Mutating a minibinder against an N-acetyltransferase domain-containing protein

The starting design was a helical minibinder of 64 residues, modelled against an N-acetyltransferase domain-containing protein, of which the sequence shown may be a single domain.

Target sequence: MIKFISADDVLPLRNTILREGRLTLDECRFKGDDGESAFHLGYYAGDELVCVASFHLQQHPEFEGAGYQLRGMATAATYQGKGIGNQLVNFAIVYMRGQKVNYVWCNARKVAAKFYASLGFEIISEEFDIPGIGPHYVMYLKIQ

Starting binder sequence: MSDYSDEELERMAEEFYASLDEPDKDRAYLSILRILEAAGTPRAKELLRRVVARHLNQTGYDDF

This is the structural model for those sequences.
């Protein structure tokens, strides 16, 4: 079951999946998580929250119209590879279409590009390096 | 190799956190990143993880 969840609810999975479980929950907050137009989605398997994603209203400089940046996509290890991320993103796309949003984008790690491509995102940049982390692409999904 | 004490590295990290809203935040990030990598102490490694996370969380440069 997919639900809108709070900015606080996403933090445990962000820590476990994106930060190796090594930070405090507060250290897993993103700037903009509490923004007026920001929203967060969770996928529940029974009572267990197993996938999260956050969406910040943030226009990308190269595109016109209203855009959301997808941030903090995280799926619990035992639930990966089961299409849960696709379901969560598809739910978000339907919601954003109803809000007259034109696109969603992310700064995807190169090792995750195939995952985002399976969600329908396109690579729209050359590879760029983020020092301390590694190679990335800007990936983009038009909302029609 | 670093000549900075753990206390000096902690102060530098705090100065970096204060700079996260400034136009030169990426230059500040590169500076503190290199210093912490060179120091290599257990405390420097802990600070490095936090500095990297705080930079990414603030800037949105890494989403997955």
């Amino acid at each position: 079951m997919i639900k809108f969840i709070s900015a606080d609810d996403v933090l445990p999975l962000r820590n476990t999946i994106l930060r190796e479980g090594r930070l405090t929950l507060d250290e897993c907050r993103f700037k903009g998580d509490d923004g007026e137009s920001a929203f967060h989605l969770g996928y529940y398997a029974g009572d267990e929250l197993v996938c999260v994603a956050s969406f910040h209203l943030q226009q990308h400089p190269e595109f016109e119209g209203a855009g959301y940046q997808l941030r903090g996509m995280a799926t619990a290890a035992t639930y990966q590879g089961k299409g849960i991320g696709n379901q969560l993103v598809n739910f978000a796309i339907v919601y954003m279409r109803g809000q007259k949003v034109n696109y969603v984008w992310c700064n995807a790690r190169k090792v995750a590009a195939k995952f985002y491509a399976s969600l329908g995102f396109e690579i729209i940049s050359e590879e760029f390096d983020i020092p301390g982390i590694g190679p990335h692409y800007v990936m983009y999904l038009k909302i029609q | 190799m670093s000549d900075y004490s753990d206390e000096e590295l902690e102060r530098m990290a705090e100065e970096f956190y204060a700079s996260l809203d400034e136009p030169d935040k990426d230059r500040a990030y590169l500076s503190i990143l290199r210093i912490l990598e060179a120091a290599g102490t257990p405390r420097a490694k802990e600070l490095l993880r936090r500095v990297v996370a705080r930079h990414l969380n603030q800037t949105g440069y890494d989403d997955f």

The binder's second helix rested on the target loop at Pro131 and Gly132. Its third helix lay between target Ile133 and the stretch from Arg19 to Lys31, and its C-terminal tail extended among target Arg71, Asn107, Arg109 and His136. Every structure and outcome here reflects a computed picture of the interface, and none was measured at the bench. Mutations always refer to the binder, and each step began from the best design so far, called the working design.

Step 1. A53T changed an alanine in the third helix that only grazed target Arg19 and Leu23. The mutation was predicted to be deleterious and was dropped. The variant could not be placed with confidence, so no contacts explained the result, though a beta-branched threonine may have suited the helix less well.

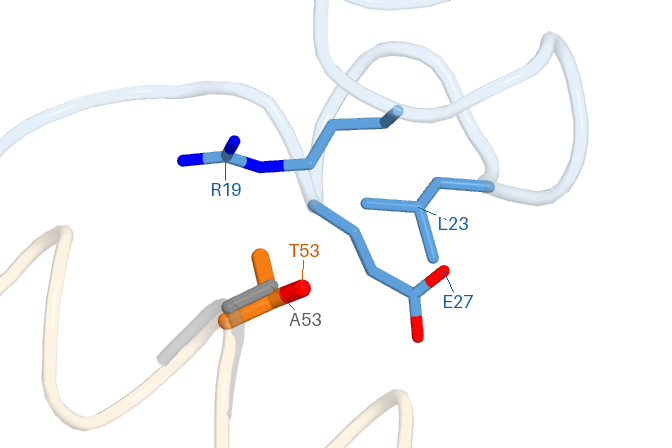
A53T beside target Arg19, Leu23 and Glu27, with the old side chain in gray, the new one in orange and target residues in blue. These views use one predicted model apiece and draw its polar contacts as dashes; the text counts only contacts that most of the models share.

Step 2. Y61L+D62S altered the tail, where Tyr61 lay against target Ile130, and Asp62 formed a salt bridge with target Arg109 and a hydrogen bond with His136. The modelled interface improved, and both mutations entered the working design. Leu61 made only glancing contact, while Ser62 kept the bond to target His136. Binder Asp63 took over the salt bridge to target Arg109 and also bonded to its backbone. Removing the neighbouring charge may have let Asp63 settle there, but this step did not separate the two mutations.

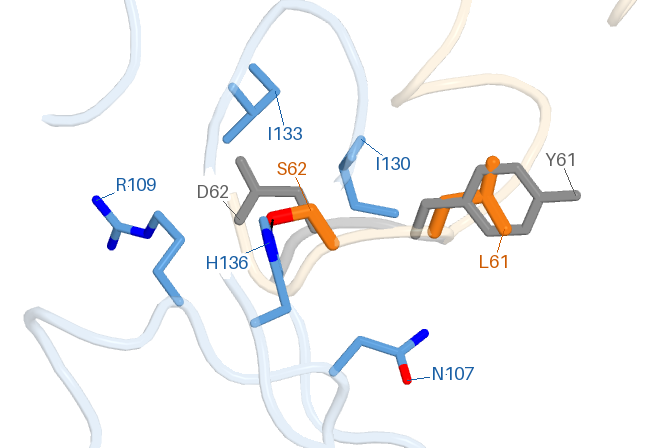
Y61L+D62S with target Asn107, Arg109, Ile130 and His136.

Step 3. L33F+S62K replaced Leu33, which touched target Pro131 and Gly132 from the second helix, and Ser62, the tail's partner for target His136. Predicted affinity fell sharply, and neither mutation was kept. No reliable pose emerged. Lysine may have been repelled by target Arg109, or phenylalanine may have crowded the target loop.

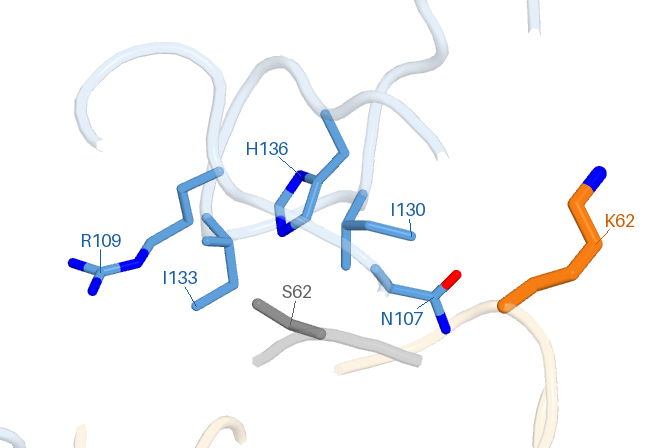
S62K overlaid on the earlier design's pose, near target Arg109, Ile130 and His136.

Step 4. S62N exchanged the serine bonded to target His136 for a somewhat larger polar residue. This was predicted to be strongly deleterious, so serine stayed. The binder's placement was again uncertain, leaving only the tentative inference that the position had little room for an amide.

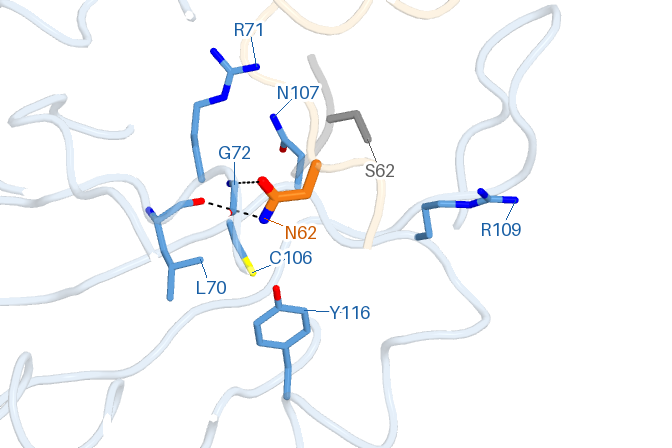
S62N with target Arg71, Asn107, Arg109 and Tyr116.

Step 5. D63S removed the tail carboxylate that paired with target Arg109 and hydrogen-bonded to Tyr116. The change was predicted to be neutral, and the working design retained Asp63. Ser63 preserved the main-chain bonds to target Gly72 and Asn107 and bonded to the backbone of Leu70 and Asn107, while binder Asn57 lost its bond to target Arg19. The new hydrogen bonds may have offset the losses.

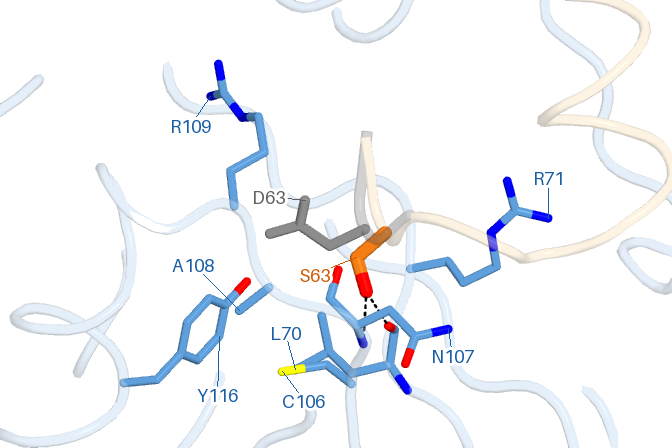
D63S among target Leu70, Arg71, Asn107 and Arg109.

Step 6. Y29Q+L30N put amides at two second-helix positions that leaned on target Pro131, with Tyr29 also bonding to its backbone. The modelled interface deteriorated, and the pair was discarded. Neither new residue held a consistent contact, and binder Leu33 came away from target Gly132. The proline ring probably favored an aromatic or aliphatic surface over these polar groups.

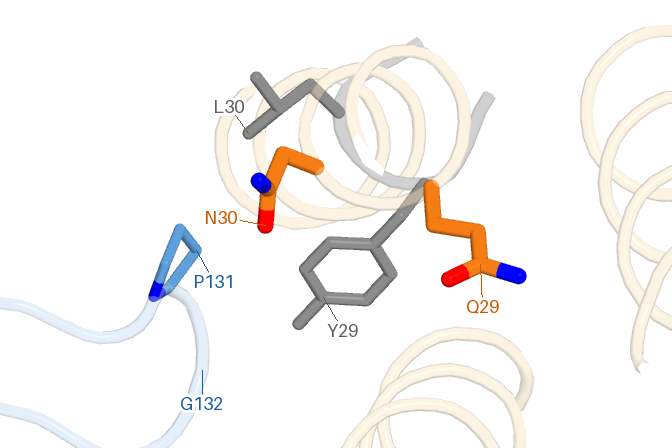
Y29Q+L30N opposite target Pro131 and Gly132.

Step 7. F64A trimmed the terminal phenylalanine, which by now touched target Leu18, Arg109 and Ile133 and bonded through its backbone to Arg19. Predicted affinity rose, and Ala64 was carried forward. It maintained contact with target Arg109 and the bond to Arg19, and added a backbone bond to Arg71. A small side chain may have let the negatively charged chain end sit better among these arginines.

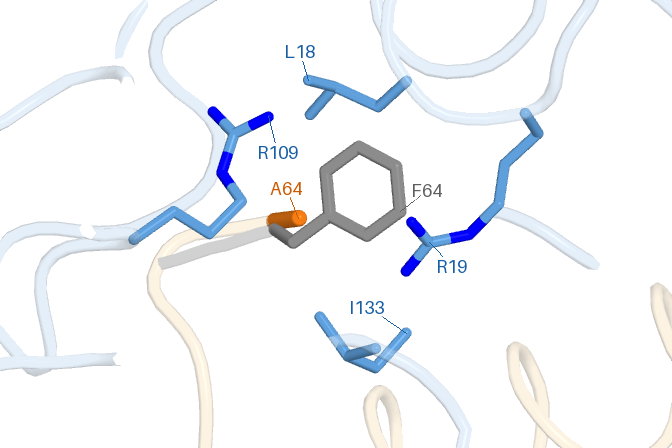
F64A with target Leu18, Arg19, Arg109 and Ile133.

Step 8. N57D+D63L changed Asn57, which bonded from the third helix to target Arg19 and the backbone of Glu27, Arg29 and Lys31, together with Asp63, the partner of target Arg109 and Tyr116. The pair was predicted to be severely deleterious and was set aside. There was no dependable pose to inspect. Aspartate lacks asparagine's side-chain hydrogen-bond donor and leucine cannot form a salt bridge, so either could have disrupted a polar network.

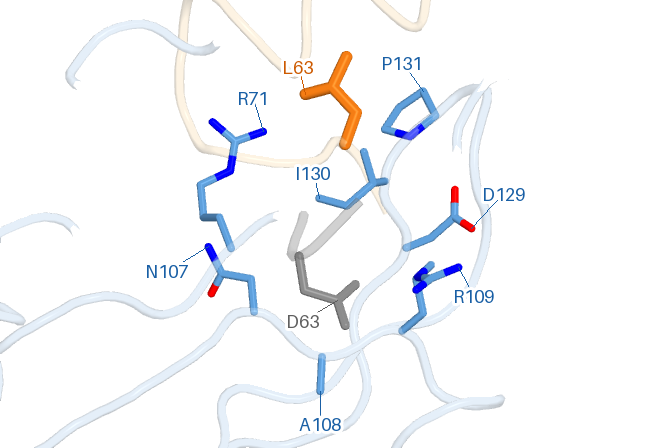
D63L overlaid on the earlier design's pose, near target Arg71, Asn107 and Arg109.

Step 9. R49P+A64P replaced Arg49, which lay against target Arg22 and paired with Glu20, and Ala64, whose backbone bonded to target Arg19 and Arg71. The modelled interface deteriorated greatly, leaving the working design unchanged. Pro49 still met target Arg22, but Pro64 lost those bonds and merely brushed target Met73, Arg109 and Tyr116. Binder Asp63 also lost its bond to target Gly72. Proline's rigid ring and missing amide hydrogen could have distorted the third helix, the tail or both.

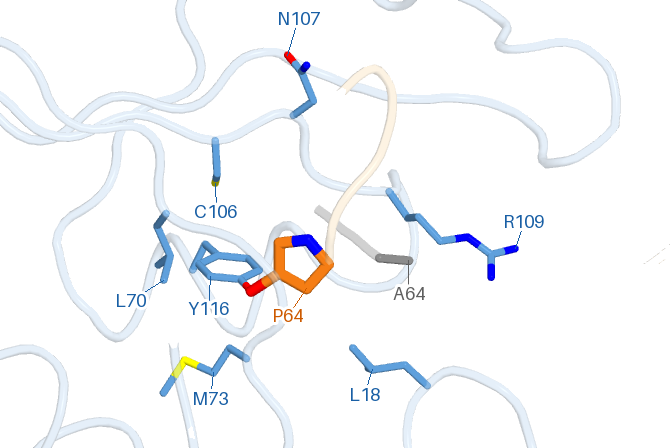
A64P with target Met73, Arg109 and Tyr116.

Step 10. L61Y restored the original tyrosine where leucine lightly touched target Asn107, Phe128, Ile130 and His136. Predicted affinity fell steeply, so Leu61 remained. Tyr61 rested on target Ile130 and made a backbone bond to Asn107. However, binder Ser62 lost its backbone bond to target Arg71, and binder Asp63 no longer sat snugly against target Asn107 and Ala108. The ring seemed to gain its contacts at its neighbours' expense, and this single mutation showed that leucine mattered in this background.

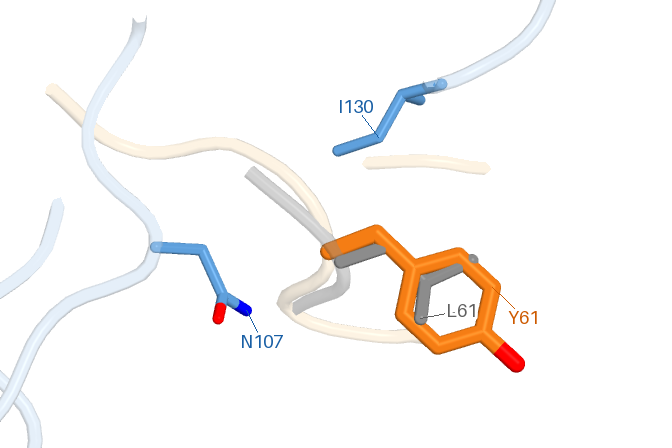
L61Y beside target Asn107 and Ile130.

Step 11. L30F+A53E enlarged Leu30, which touched target Pro131, and Ala53, which now sat against target Arg19. The combination was predicted to be highly deleterious and was not retained. Glu53 formed a salt bridge with target Arg22, but the binder shifted, Phe30 found no lasting contact, and binder Tyr29 left target Pro131. Added bulk at either site may have pushed the second helix off the loop.

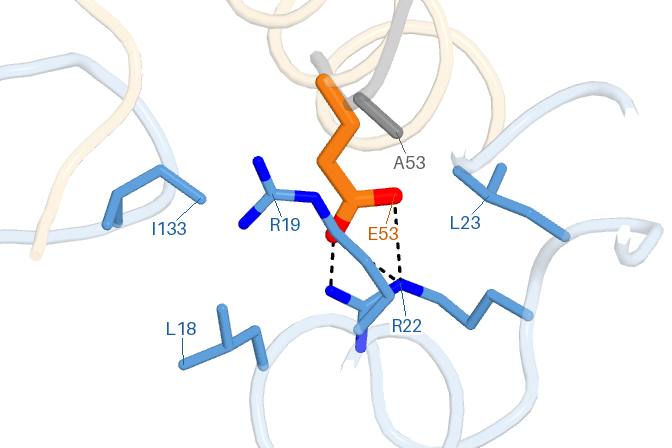
A53E with target Arg19, Arg22 and Leu23.

Step 12. H55Y+Q58A altered two third-helix residues: His55 had no consistent target contact, and Gln58 only skimmed target Lys31. The pair was predicted to be beneficial and joined the working design. Tyr55 and Ala58 were as peripheral as their predecessors, so the contacts did not explain the gain. Alanine's preference for helices may have helped, but neither mutation was tried alone.

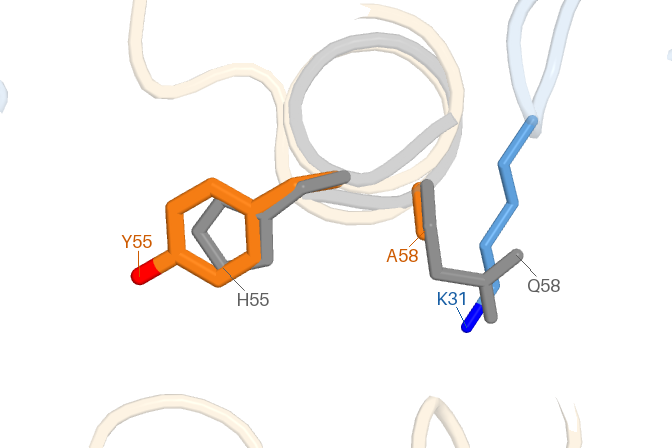
H55Y+Q58A with target Lys31.

Step 13. A58G+D63S shortened Ala58, at the edge of target Lys31, and Asp63, which engaged target Asn107, Ala108, Arg109 and Tyr116. A large fall in predicted affinity followed, and both were dropped. Ser63 bonded to target Gly72 and His136, while binder Ser62 and Ala64 lost their backbone bonds to the target arginines. Since D63S had been neutral in step 5, glycine may have loosened the helix, or Asp63 may have mattered more after the intervening mutations.

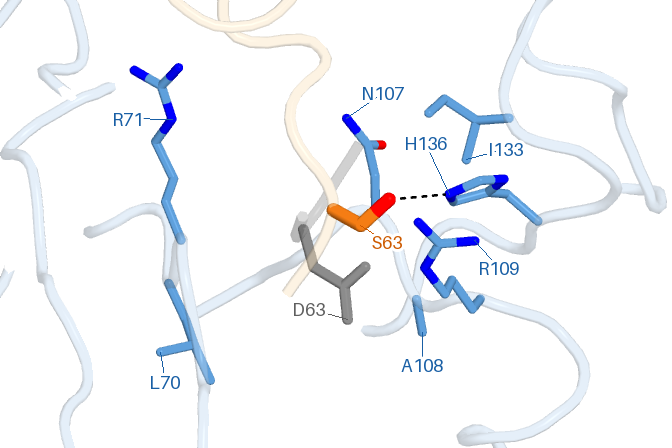
D63S with target Arg71, Asn107, Arg109 and His136.

Step 14. R50V+A58K replaced Arg50, which lay on target Leu23 and formed a salt bridge with Glu27, and Ala58, near target Lys31. The modelled interface deteriorated markedly, and the working design stood. Val50 still touched target Leu23 and binder Arg54 took up the bridge to Glu27, but binder Ser62 lost its bond to target Arg71. Lys58 scarcely reached target Lys31. Valine's low helix propensity and repulsion between the lysines were both plausible causes.

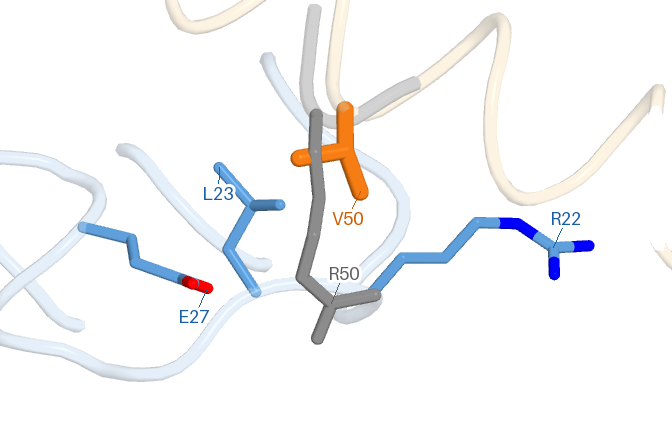
R50V beside target Arg22, Leu23 and Glu27.

Step 15. N57F put an aromatic ring in place of the amide that bonded to target Arg19 and the backbone of Glu27 and Arg29. It was predicted to be strongly deleterious, so Asn57 was kept. Phe57 nestled against target Leu18, Arg19 and Phe30, but the asparagine's hydrogen bonds vanished. Although its backbone bonded to target Arg71, binder Leu56 and Ser62 lost their bonds to that residue. Nonpolar contact apparently could not replace the polar network.

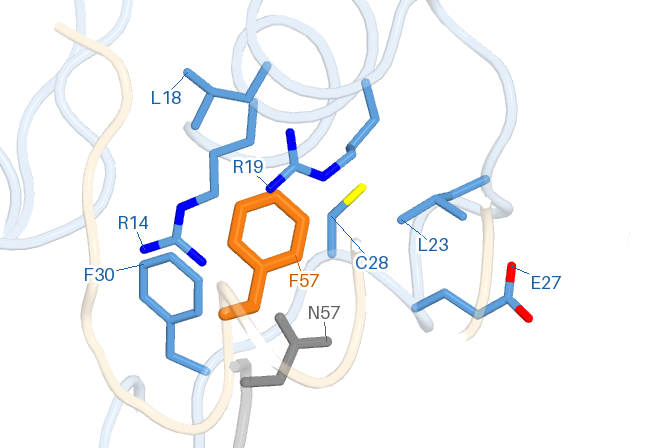
N57F among target Leu18, Arg19, Glu27 and Phe30.

Step 16. R49L+V52F changed Arg49, close to the like charge of target Arg22, and Val52, which touched target Ile133 from the same helix. Predicted affinity fell substantially, and neither was adopted. Leu49 stayed against target Arg22, and Phe52 covered target Gly132 and Ile133. In the tail, Ser62 lost its bond to target Arg71, and Asp63 its bond to the backbone of target Arg109. The larger ring may have displaced the tail, though the leucine could also have contributed.

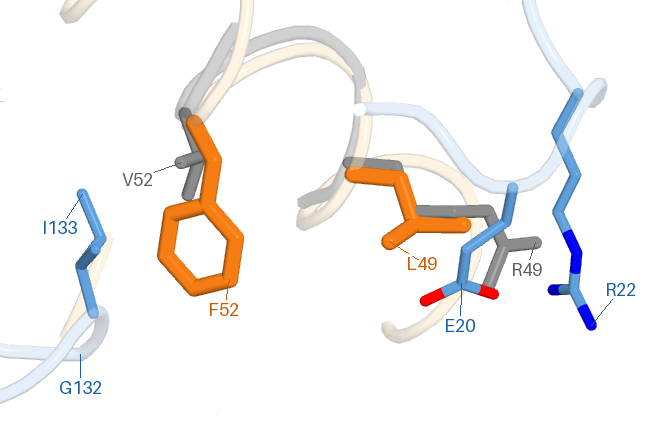
R49L+V52F with target Glu20, Arg22, Gly132 and Ile133.

Step 17. A58D+D63Q added a carboxylate at Ala58, in marginal contact with target Lys31, and removed the one that paired with target Arg109. The modelled interface deteriorated severely, and the variant was discarded. Asp58 gained no salt bridge. Gln63 kept bonds to target Gly72, Asn107 and Tyr116 but lay against Leu70, Met73 and Cys106, and both it and binder Ala64 lost touch with target Arg109. The missing charge pair, or an aspartate weakening the helix, may have been responsible.

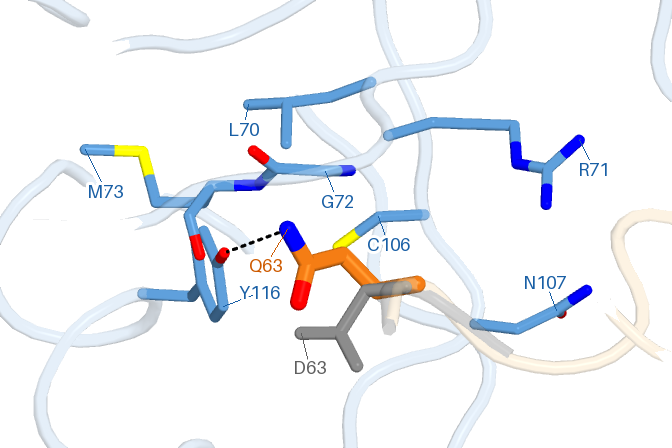
D63Q with target Leu70, Met73, Cys106 and Tyr116.

The best design overall was the working design from step 12, carrying H55Y+Q58A+Y61L+D62S+F64A. Its interface was confidently modelled and was predicted to be far better than that of the starting design.

Final binder sequence: MSDYSDEELERMAEEFYASLDEPDKDRAYLSILRILEAAGTPRAKELLRRVVARYLNATGLSDA

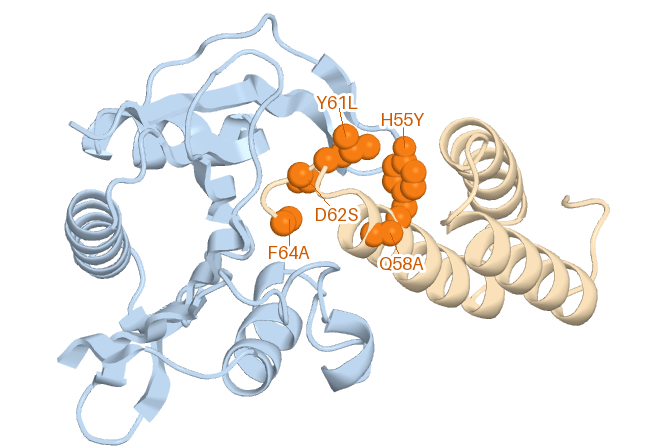
The whole final complex, with the target in pale blue, the binder in pale orange and side chains that differ from the start as orange spheres.

Against this target, the predictions favored a compact tail whose backbone could bond to target Arg19, Gln69, Arg71, Gly72 and Asn107. In the binder, that meant leucine over tyrosine at 61, a small serine at 62 facing target His136, and alanine over phenylalanine at 64. Binder Asp63 supplied a carboxylate for target Arg109 and Tyr116, although serine did about as well in an earlier background.

On the helices, the predictions favored asparagine at binder position 57, with its amide bonding to target Arg19 and the nearby backbone. They also favored a largely nonpolar patch of binder Tyr29, Leu30 and Leu33 over target Pro131. Binder Val52 and Leu56 covered target Ile133, Ala53 fitted against target Arg19, and Arg50 paired with target Glu27, though of these only Ala53 was probed alone.

The changes the predictions disfavored were larger residues at binder positions 53, 61 and 62, loss of the amide at 57, and small polar residues facing target Pro131. Proline or glycine in the third helix also appeared in poor variants, but only alongside other mutations. A new local contact seldom helped when the tail lost its backbone hydrogen bonds in exchange.